# Shaping a minibinder for the 6-N-hydroxylaminopurine resistance protein

The target, a bacterial 6-N-hydroxylaminopurine resistance protein: MSRTDSNGMNAEVVAVCTSTGGVPKHPVDWAEVRADGLVGDGHDHEKHRRPHRAVCIQDVELLEELRAEGFAVAPGVIGENLTVRGLHVQKAAPGDRLQFDGGPLLELSEPRKPCYVLDKIDARLQAAVAGRCGYLARVIEPGRLYAGQQISLTRAAGGVHT

The starting binder, 90 residues long: MDRREAFSEAVRSPGAREEARRILERALALARRLEDSANAWEVYEEAFGGLRKENPEAARALGVDGEPDEPPTLKDLREYYEYLLEILDE

Computed backbone of the complex, before any changes:
Amino acid sequence: MSRTDSNGMNAEVVAVCTSTGGVPKHPVDWAEVRADGLVGDGHDHEKHRRPHRAVCIQDVELLEELRAEGFAVAPGVIGENLTVRGLHVQKAAPGDRLQFDGGPLLELSEPRKPCYVLDKIDARLQAAVAGRCGYLARVIEPGRLYAGQQISLTRAAGGVHT
Amino acid sequence: MDRREAFSEAVRSPGAREEARRILERALALARRLEDSANAWEVYEEAFGGLRKENPEAARALGVDGEPDEPPTLKDLREYYEYLLEILDE
Repeated sequence: MSRTDSNGMNAEVVAVCTSTGGVPKHPVDWAEVRADGLVGDGHDHEKHRRPHRAVCIQDVELLEELRAEGFAVAPGVIGENLTVRGLHVQKAAPGDRLQFDGGPLLELSEPRKPCYVLDKIDARLQAAVAGRCGYLARVIEPGRLYAGQQISLTRAAGGVHT
Repeated sequence: MDRREAFSEAVRSPGAREEARRILERALALARRLEDSANAWEVYEEAFGGLRKENPEAARALGVDGEPDEPPTLKDLREYYEYLLEILDE
């Protein structure tokens, strides 16, 4: 049975998603990542004040589960910037780091909480994603993100992982 | 009960429904005059501050009876107010 923790072999970017708002976002070919997040994403004038929430990450496997549960979701629809495969971000811990091959270095900060804006997608969606709404990250080193990019996970010292 | 159903219940009476509509239409009109990058807090408070004042049950039903975890954006507020107005038209 394959292990998924610290397994960067199969972890990859499925989609990079932006929007001028928060929800939904849509895939783009690539995006530059800086301390305040993805260039071209969100137009919150206070974005620079929340560097620990610069990037939102979600597993494509979770989106597949939601589709099996009857939700019309695709990469970016629930507001994530990065849709990833093989990472299982909900099992991560604050301080875990993600190195994107030839790209940025991100540090996971906290689980994402669902927001009222999801109700316009599907009124059941907030409840459906409670506890599995993805993870937020701080940008440690800037860089470029694109689909197909490989991801290496480094666990934080003393972090709790399952 | 999902939040859509809870909101519909909170504005079931014709008076509550019409008041909610006026609040949301005013906020949406304000939002539409602003660029996406503008400060959204005035628009946020126009709608959700108005709802908290006039119908606190409706604000609780939507989960907007307190401040959000993230600052609002004008694009999200426009789309969310449009969504709520559609509910009121049902």

The site combines a helical stretch of the target, carrying Y116, D119 and K120, with loops containing G21, G22 and several charged residues. All structures and effects here are computed, and none has been confirmed by experiment. Each variant is compared with the template, the best design so far.

## The binder's helices and connecting loops

How do E to P at position 42, E to A at 57 and L to I at 62 affect affinity?

Prediction: No discernible effect. Positions 42 and 57 have no steady contact before or after, and isoleucine, like leucine, only grazes the target's Y116, adding a brush with D119.

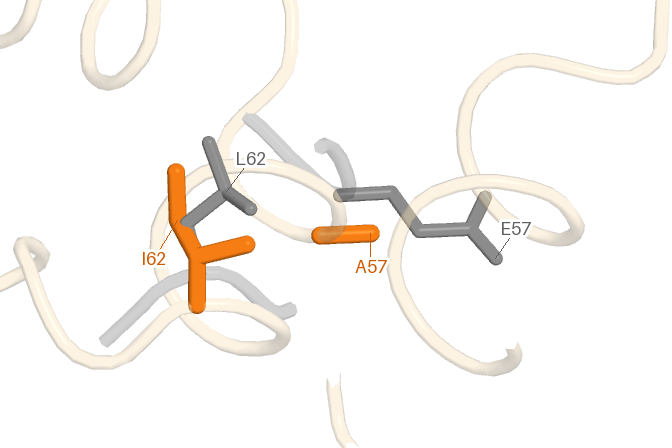
L62I and E57A, with old side chains gray and new ones orange; target residues, blue in the close-ups, are too distant to appear here. Throughout, dashed lines are the polar contacts of just the one model drawn; only those that persist from model to model count as bonds in the text.

Do N to Y at position 39, T to S at 73 and E to S at 79 strengthen or weaken the grip?

Prediction: They weaken it greatly, leaving no reliable pose. In the template, N39 hydrogen-bonds to the target's H45, T73 rests on G21, and E79 forms a salt bridge with K120, which neutral serine cannot do.

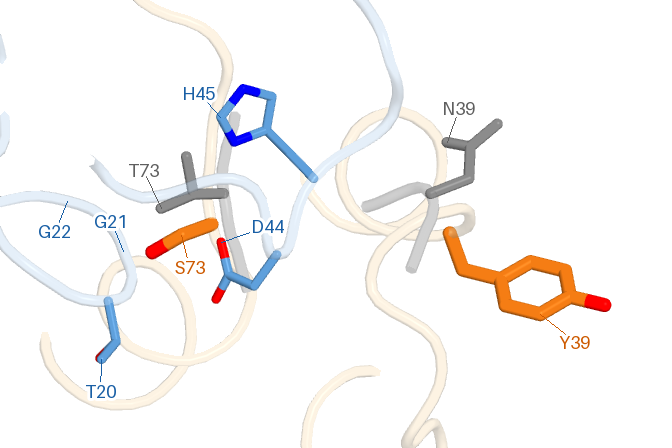
T73S and N39Y near target residues T20, G21, G22 and H45.

What do S to T at position 37 and D to L at 76 do to affinity?

Prediction: They lower it sharply, and the binder cannot be placed confidently. S37 sits against the target's H43, while D76 hydrogen-bonds to the backbone of G22 and V23. Leucine's side chain cannot make those bonds, a plausible cause.

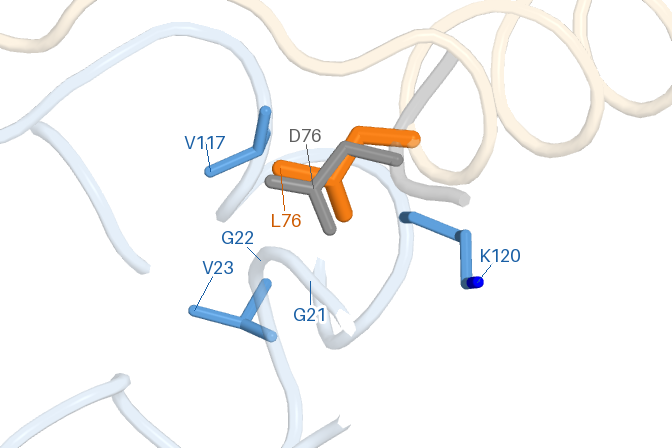
D76L near target residues G21, G22 and V23.

What would you expect from R to S at position 3 with T to V at 73?

Prediction: An improvement. Where arginine lay against the target's D119 and Q126, little serine hydrogen-bonds to D119 and the A123 backbone. Valine extends threonine's contact with G21 to G22, perhaps because exposed glycines suit a nonpolar neighbor. Either could be responsible, and both enter the template.

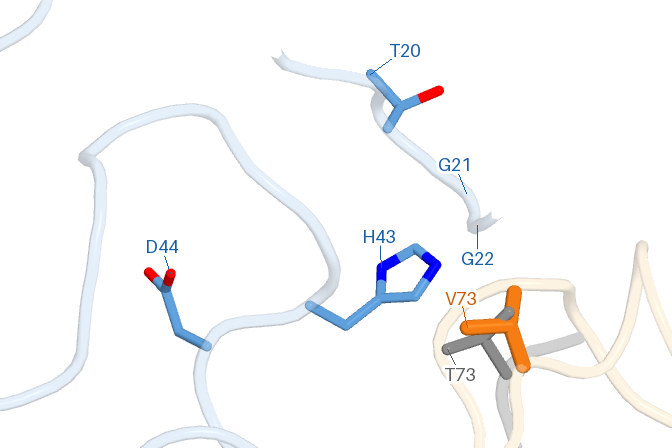
T73V near target residues T20, G21 and G22.

## Around the target's Y116 and the neighboring loops

How does a variant with Y to F at position 44 and P to I at 68 compare with the template?

Prediction: Likely improved. Phenylalanine keeps tyrosine's contact with the target's Y116. Position 68 trades a backbone hydrogen bond to R50 for nonpolar packing on C115. The pose shifts, giving binder L62 a backbone bond to Y116 and binder E67 a salt bridge with R53. Both mutations carry forward.

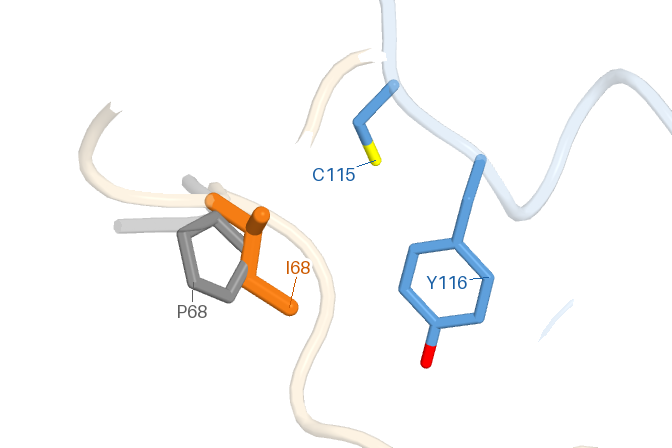
P68I beside target residues C115 and Y116.

What happens to binding with L to R at position 62 and Y to W at 80?

Prediction: It gets much weaker, with no dependable pose. L62 holds the target's Y116 and Q126 through backbone bonds, and Y80 lies against Y116 while hydrogen-bonding to D119. The added charge or the larger ring may fit poorly here.

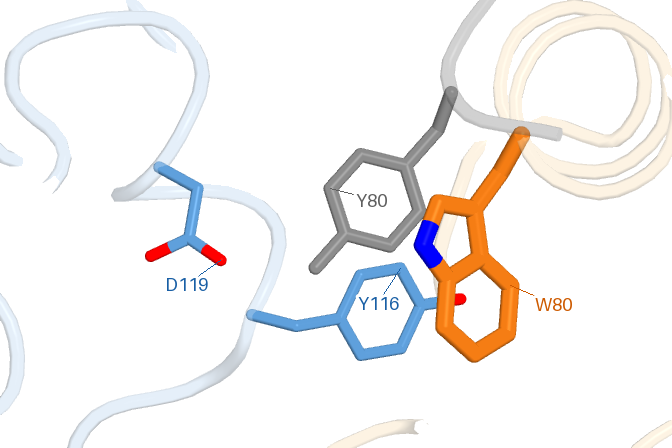
Y80W beside target residues Y116 and D119.

What is the effect on affinity of D to Q at position 36 and P to I at 71?

Prediction: A large decrease, and docking becomes uncertain. D36 has no lasting contact, whereas P71 nestles against the target's K47 and R49. Proline restricts the backbone, so replacing it may loosen the binder's loop.

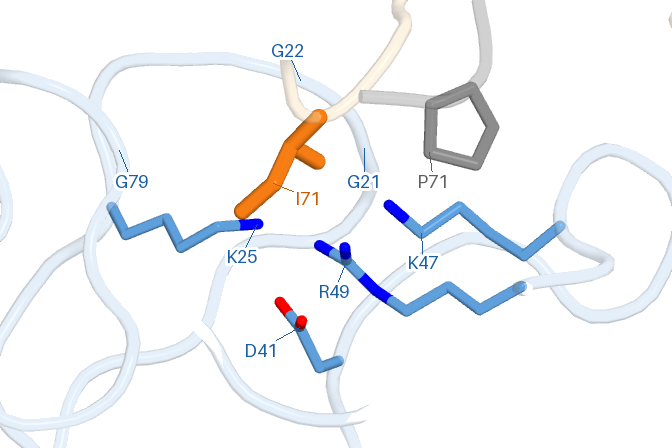
P71I laid onto the template's pose, near target residues K25, K47 and R49.

Is the grip stronger or weaker with S to D at position 37 and Y to L at 80?

Prediction: Essentially unchanged, so the template stays. Position 37 remains peripheral, brushing the target's H45 instead of E46. Leucine keeps the Y116 contact but loses the D119 hydrogen bond. New contacts, including a salt bridge from binder D65 to target K113, may compensate.

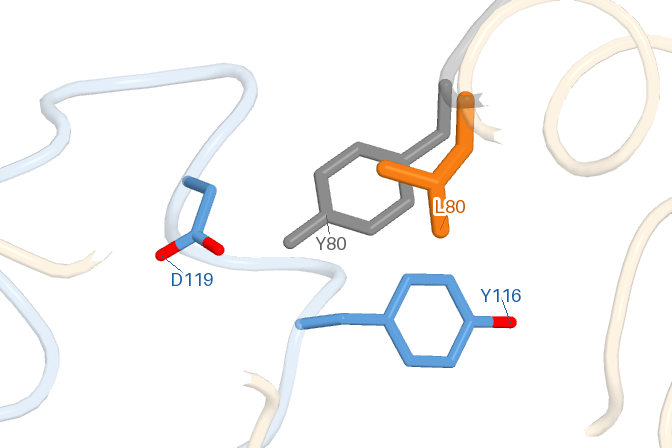
Y80L beside target residues Y116 and D119.

What do S to A at position 3 and P to I at 72 do to affinity?

Prediction: They lower it substantially. Without serine's hydroxyl, position 3 keeps only its backbone-to-backbone bond with the target's A123. Isoleucine, like proline, just grazes Y116, but the pose shifts and binder L62 loses its backbone bond to that residue.

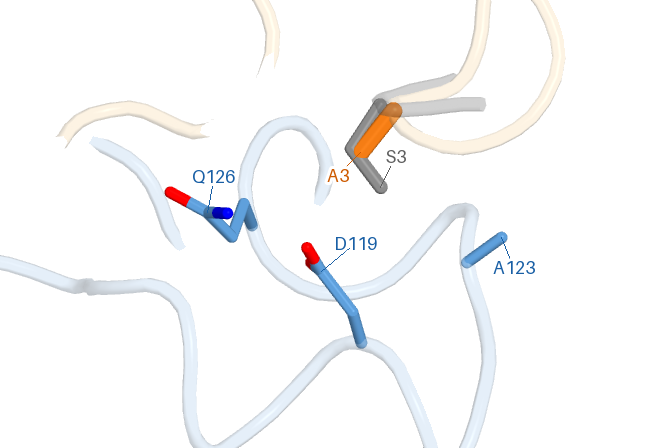
S3A near target residues D119, A123 and Q126.

What would you anticipate from P to I at position 71 with P to L at 72?

Prediction: A steep decline, with no settled pose. P71 touches the target's K47 and R49, while P72 hardly reaches Y116. Consecutive prolines stiffen a loop, which may matter more than their contacts.

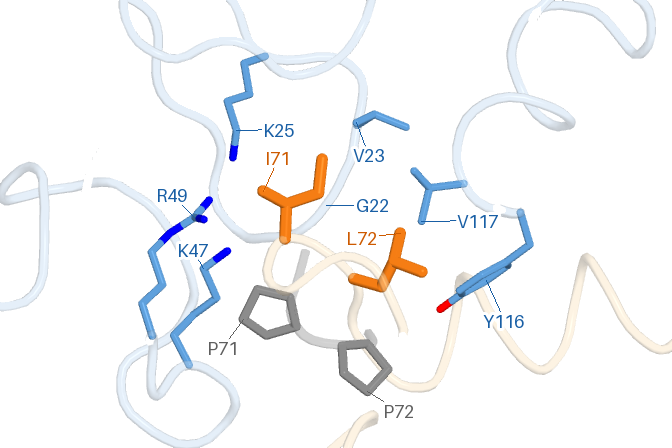
P71I and P72L laid onto the template's pose, near target residues K47, R49 and Y116.

How does the binder fare with S to D at position 37, L to I at 62 and I to V at 68?

Prediction: Likely improved, and all three join the template. Position 37 loses its faint touch on the target's E46, I62 keeps the backbone bonds to Y116 and Q126, and V68 still sits on C115. These contacts do not explain the gain.

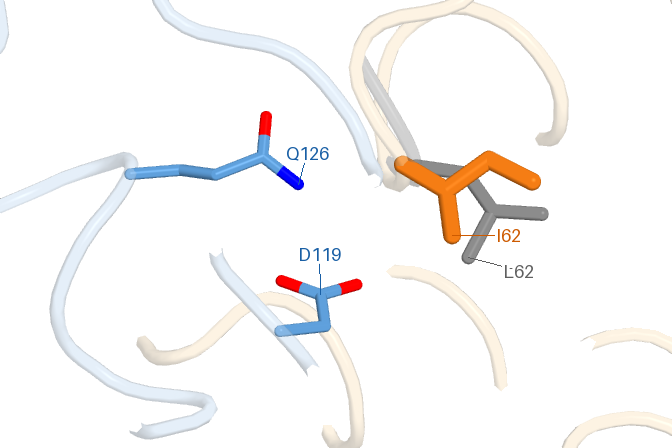
L62I near target residues D119 and Q126.

What happens if we go with P to L at position 72 and L to K at 77?

Prediction: Binding gets far weaker, and no trustworthy pose emerges. P72 only skims the target's Y116, but L77 packs against it. Lysine would bring charge into that nonpolar contact, and the loop again loses a proline.

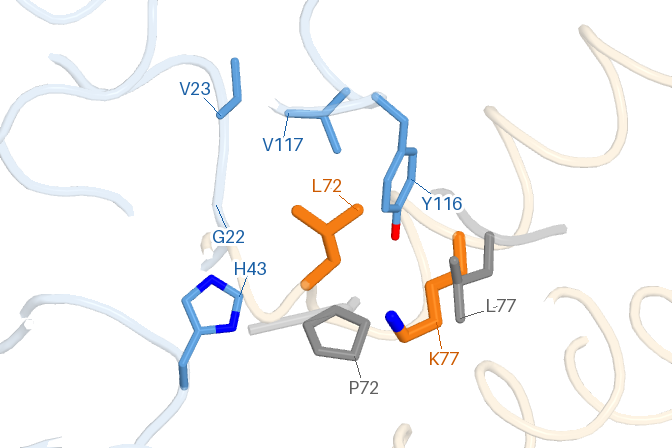
P72L and L77K near target residues V23, Y116 and V117.

## The target's charged loops and the Y116 helix

How do D to E at position 69 and P to Q at 71 affect affinity?

Prediction: It decreases greatly. D69 forms salt bridges with the target's R49 and R112; the longer glutamate instead lies against R53, near the like charge of E110. Position 71 leaves R49 to hydrogen-bond with E46's backbone, and binder E70 loses G22 and K25. Keeping the same charge does not preserve this network.

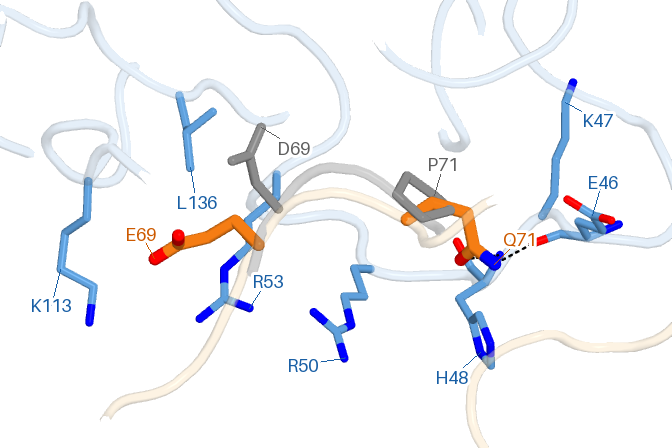
D69E and P71Q near target residues E46, K47 and R53.

Do A to V at position 61 and E to M at 67 tighten or loosen the grip?

Prediction: They loosen it severely, leaving the pose unresolved. A61 only brushes the target's Q126, but E67 forms a salt bridge with R53 that uncharged methionine cannot replace.

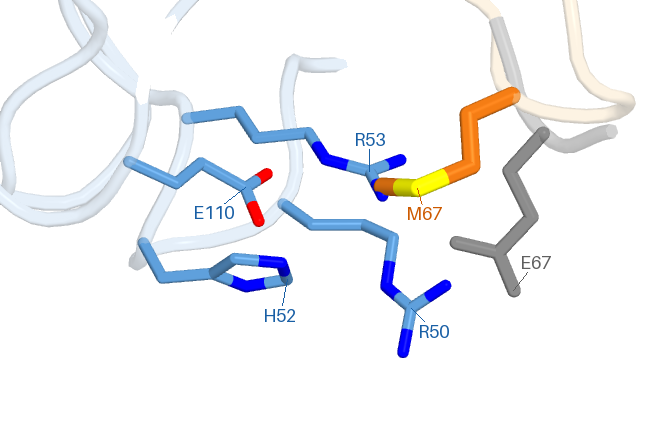
E67M laid onto the template's pose, near target residues R50, R53 and E110.

What do S to R at position 3 and A to Q at 61 do to affinity?

Prediction: They lower it markedly. Arginine returns to lying on the target's D119 and Q126, forfeiting serine's side-chain hydrogen bonds, and position 61 loses its slight touch on Q126. Farther away, binder D69 loses its backbone bond to R49.

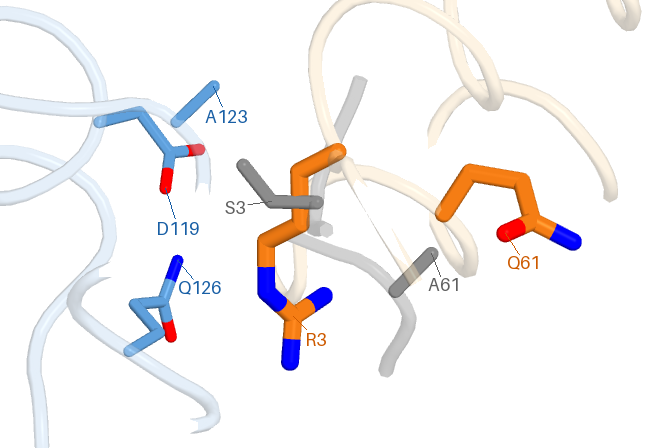
S3R and A61Q near target residues D119, A123 and Q126.

What would you expect from V to A at position 64, E to D at 70 and D to R at 76?

Prediction: A large decline, without a credible pose. V64 packs against the target's Y116, E70 bridges K25 and R49, and D76 now pairs with K120. Shorter side chains may fall short of their partners, and arginine could repel K120.

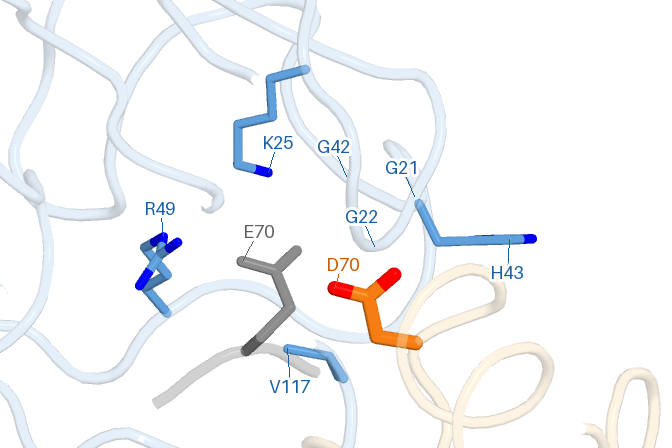
E70D laid onto the template's pose, near target residues G22, K25 and R49.

How does a variant with M to L at position 1, E to R at 67 and Y to R at 80 compare?

Prediction: Likely much impaired, with no clear placement. M1 scarcely touches the target's A127. Arginine at 67 would face R53 with a like charge, and at 80 it replaces the ring lying against Y116 and D119.

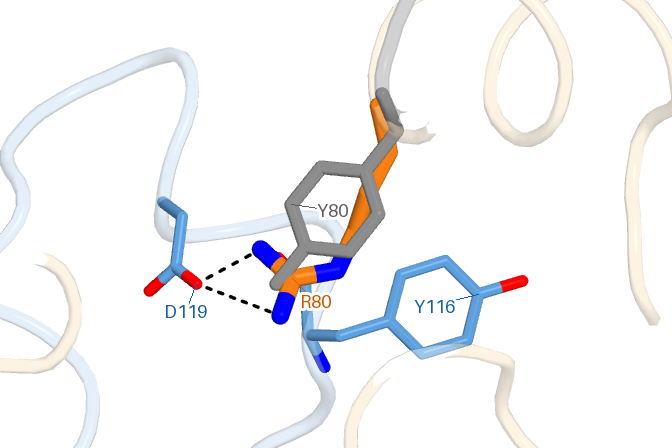
Y80R beside target residues Y116 and D119.

What happens to binding with G to F at position 63, E to Y at 70 and Y to M at 80?

Prediction: It gets much weaker, and the pose is uncertain. G63 skims the target's P114–Y116 stretch, where a ring may not fit. Tyrosine cannot reproduce E70's salt bridges to K25 and R49, and methionine lacks the hydroxyl that Y80 offers D119.

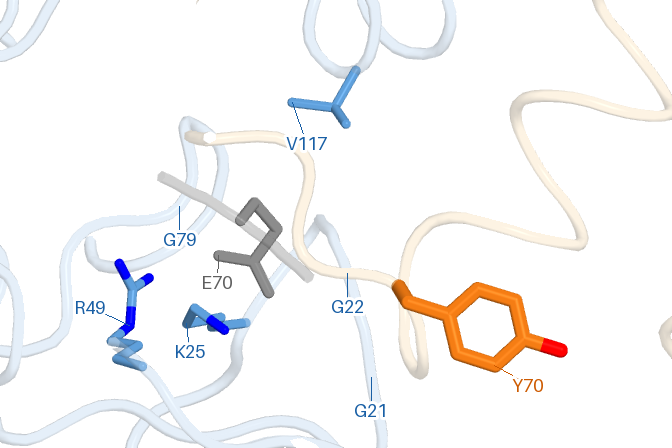
E70Y laid onto the template's pose, near target residues G22, K25 and R49.

## What this target wants

The best design carries S3, D37, F44, I62, V68 and V73. It is predicted to bind far better than the start, with a confidently modelled interface.

Its sequence: MDSREAFSEAVRSPGAREEARRILERALALARRLEDDANAWEVFEEAFGGLRKENPEAARAIGVDGEVDEPPVLKDLREYYEYLLEILDE

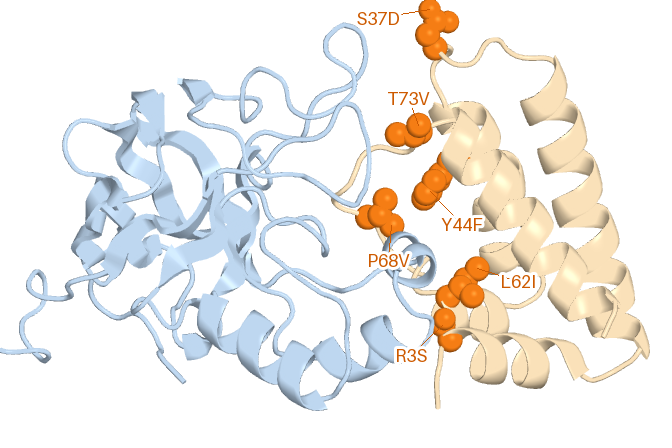
The final complex, with the target pale blue, the binder pale orange and side chains that differ from the start as orange spheres.

Because mutations came in groups, individual preferences are inferences. The predictions favor nonpolar and aromatic side chains around the target's Y116, supplied by binder F44, F48, V64, L77 and Y80, with I62 adding a backbone bond. Leucine at 80 is tolerated in one combination. Compact nonpolar residues suit positions 68 and 73, against the target's C115 and G21, and serine at 3 offers hydrogen bonds to D119 and A123.

The predictions also favor acids facing the target's basic residues: binder E67 for R53, D69 for R49 and R112, E70 for K25 and R49, and D76 for K120. Avoid neutralizing, reversing or resizing these acids, adding positive charge or extra bulk near the target's Y116, and replacing the binder's prolines at 71 and 72.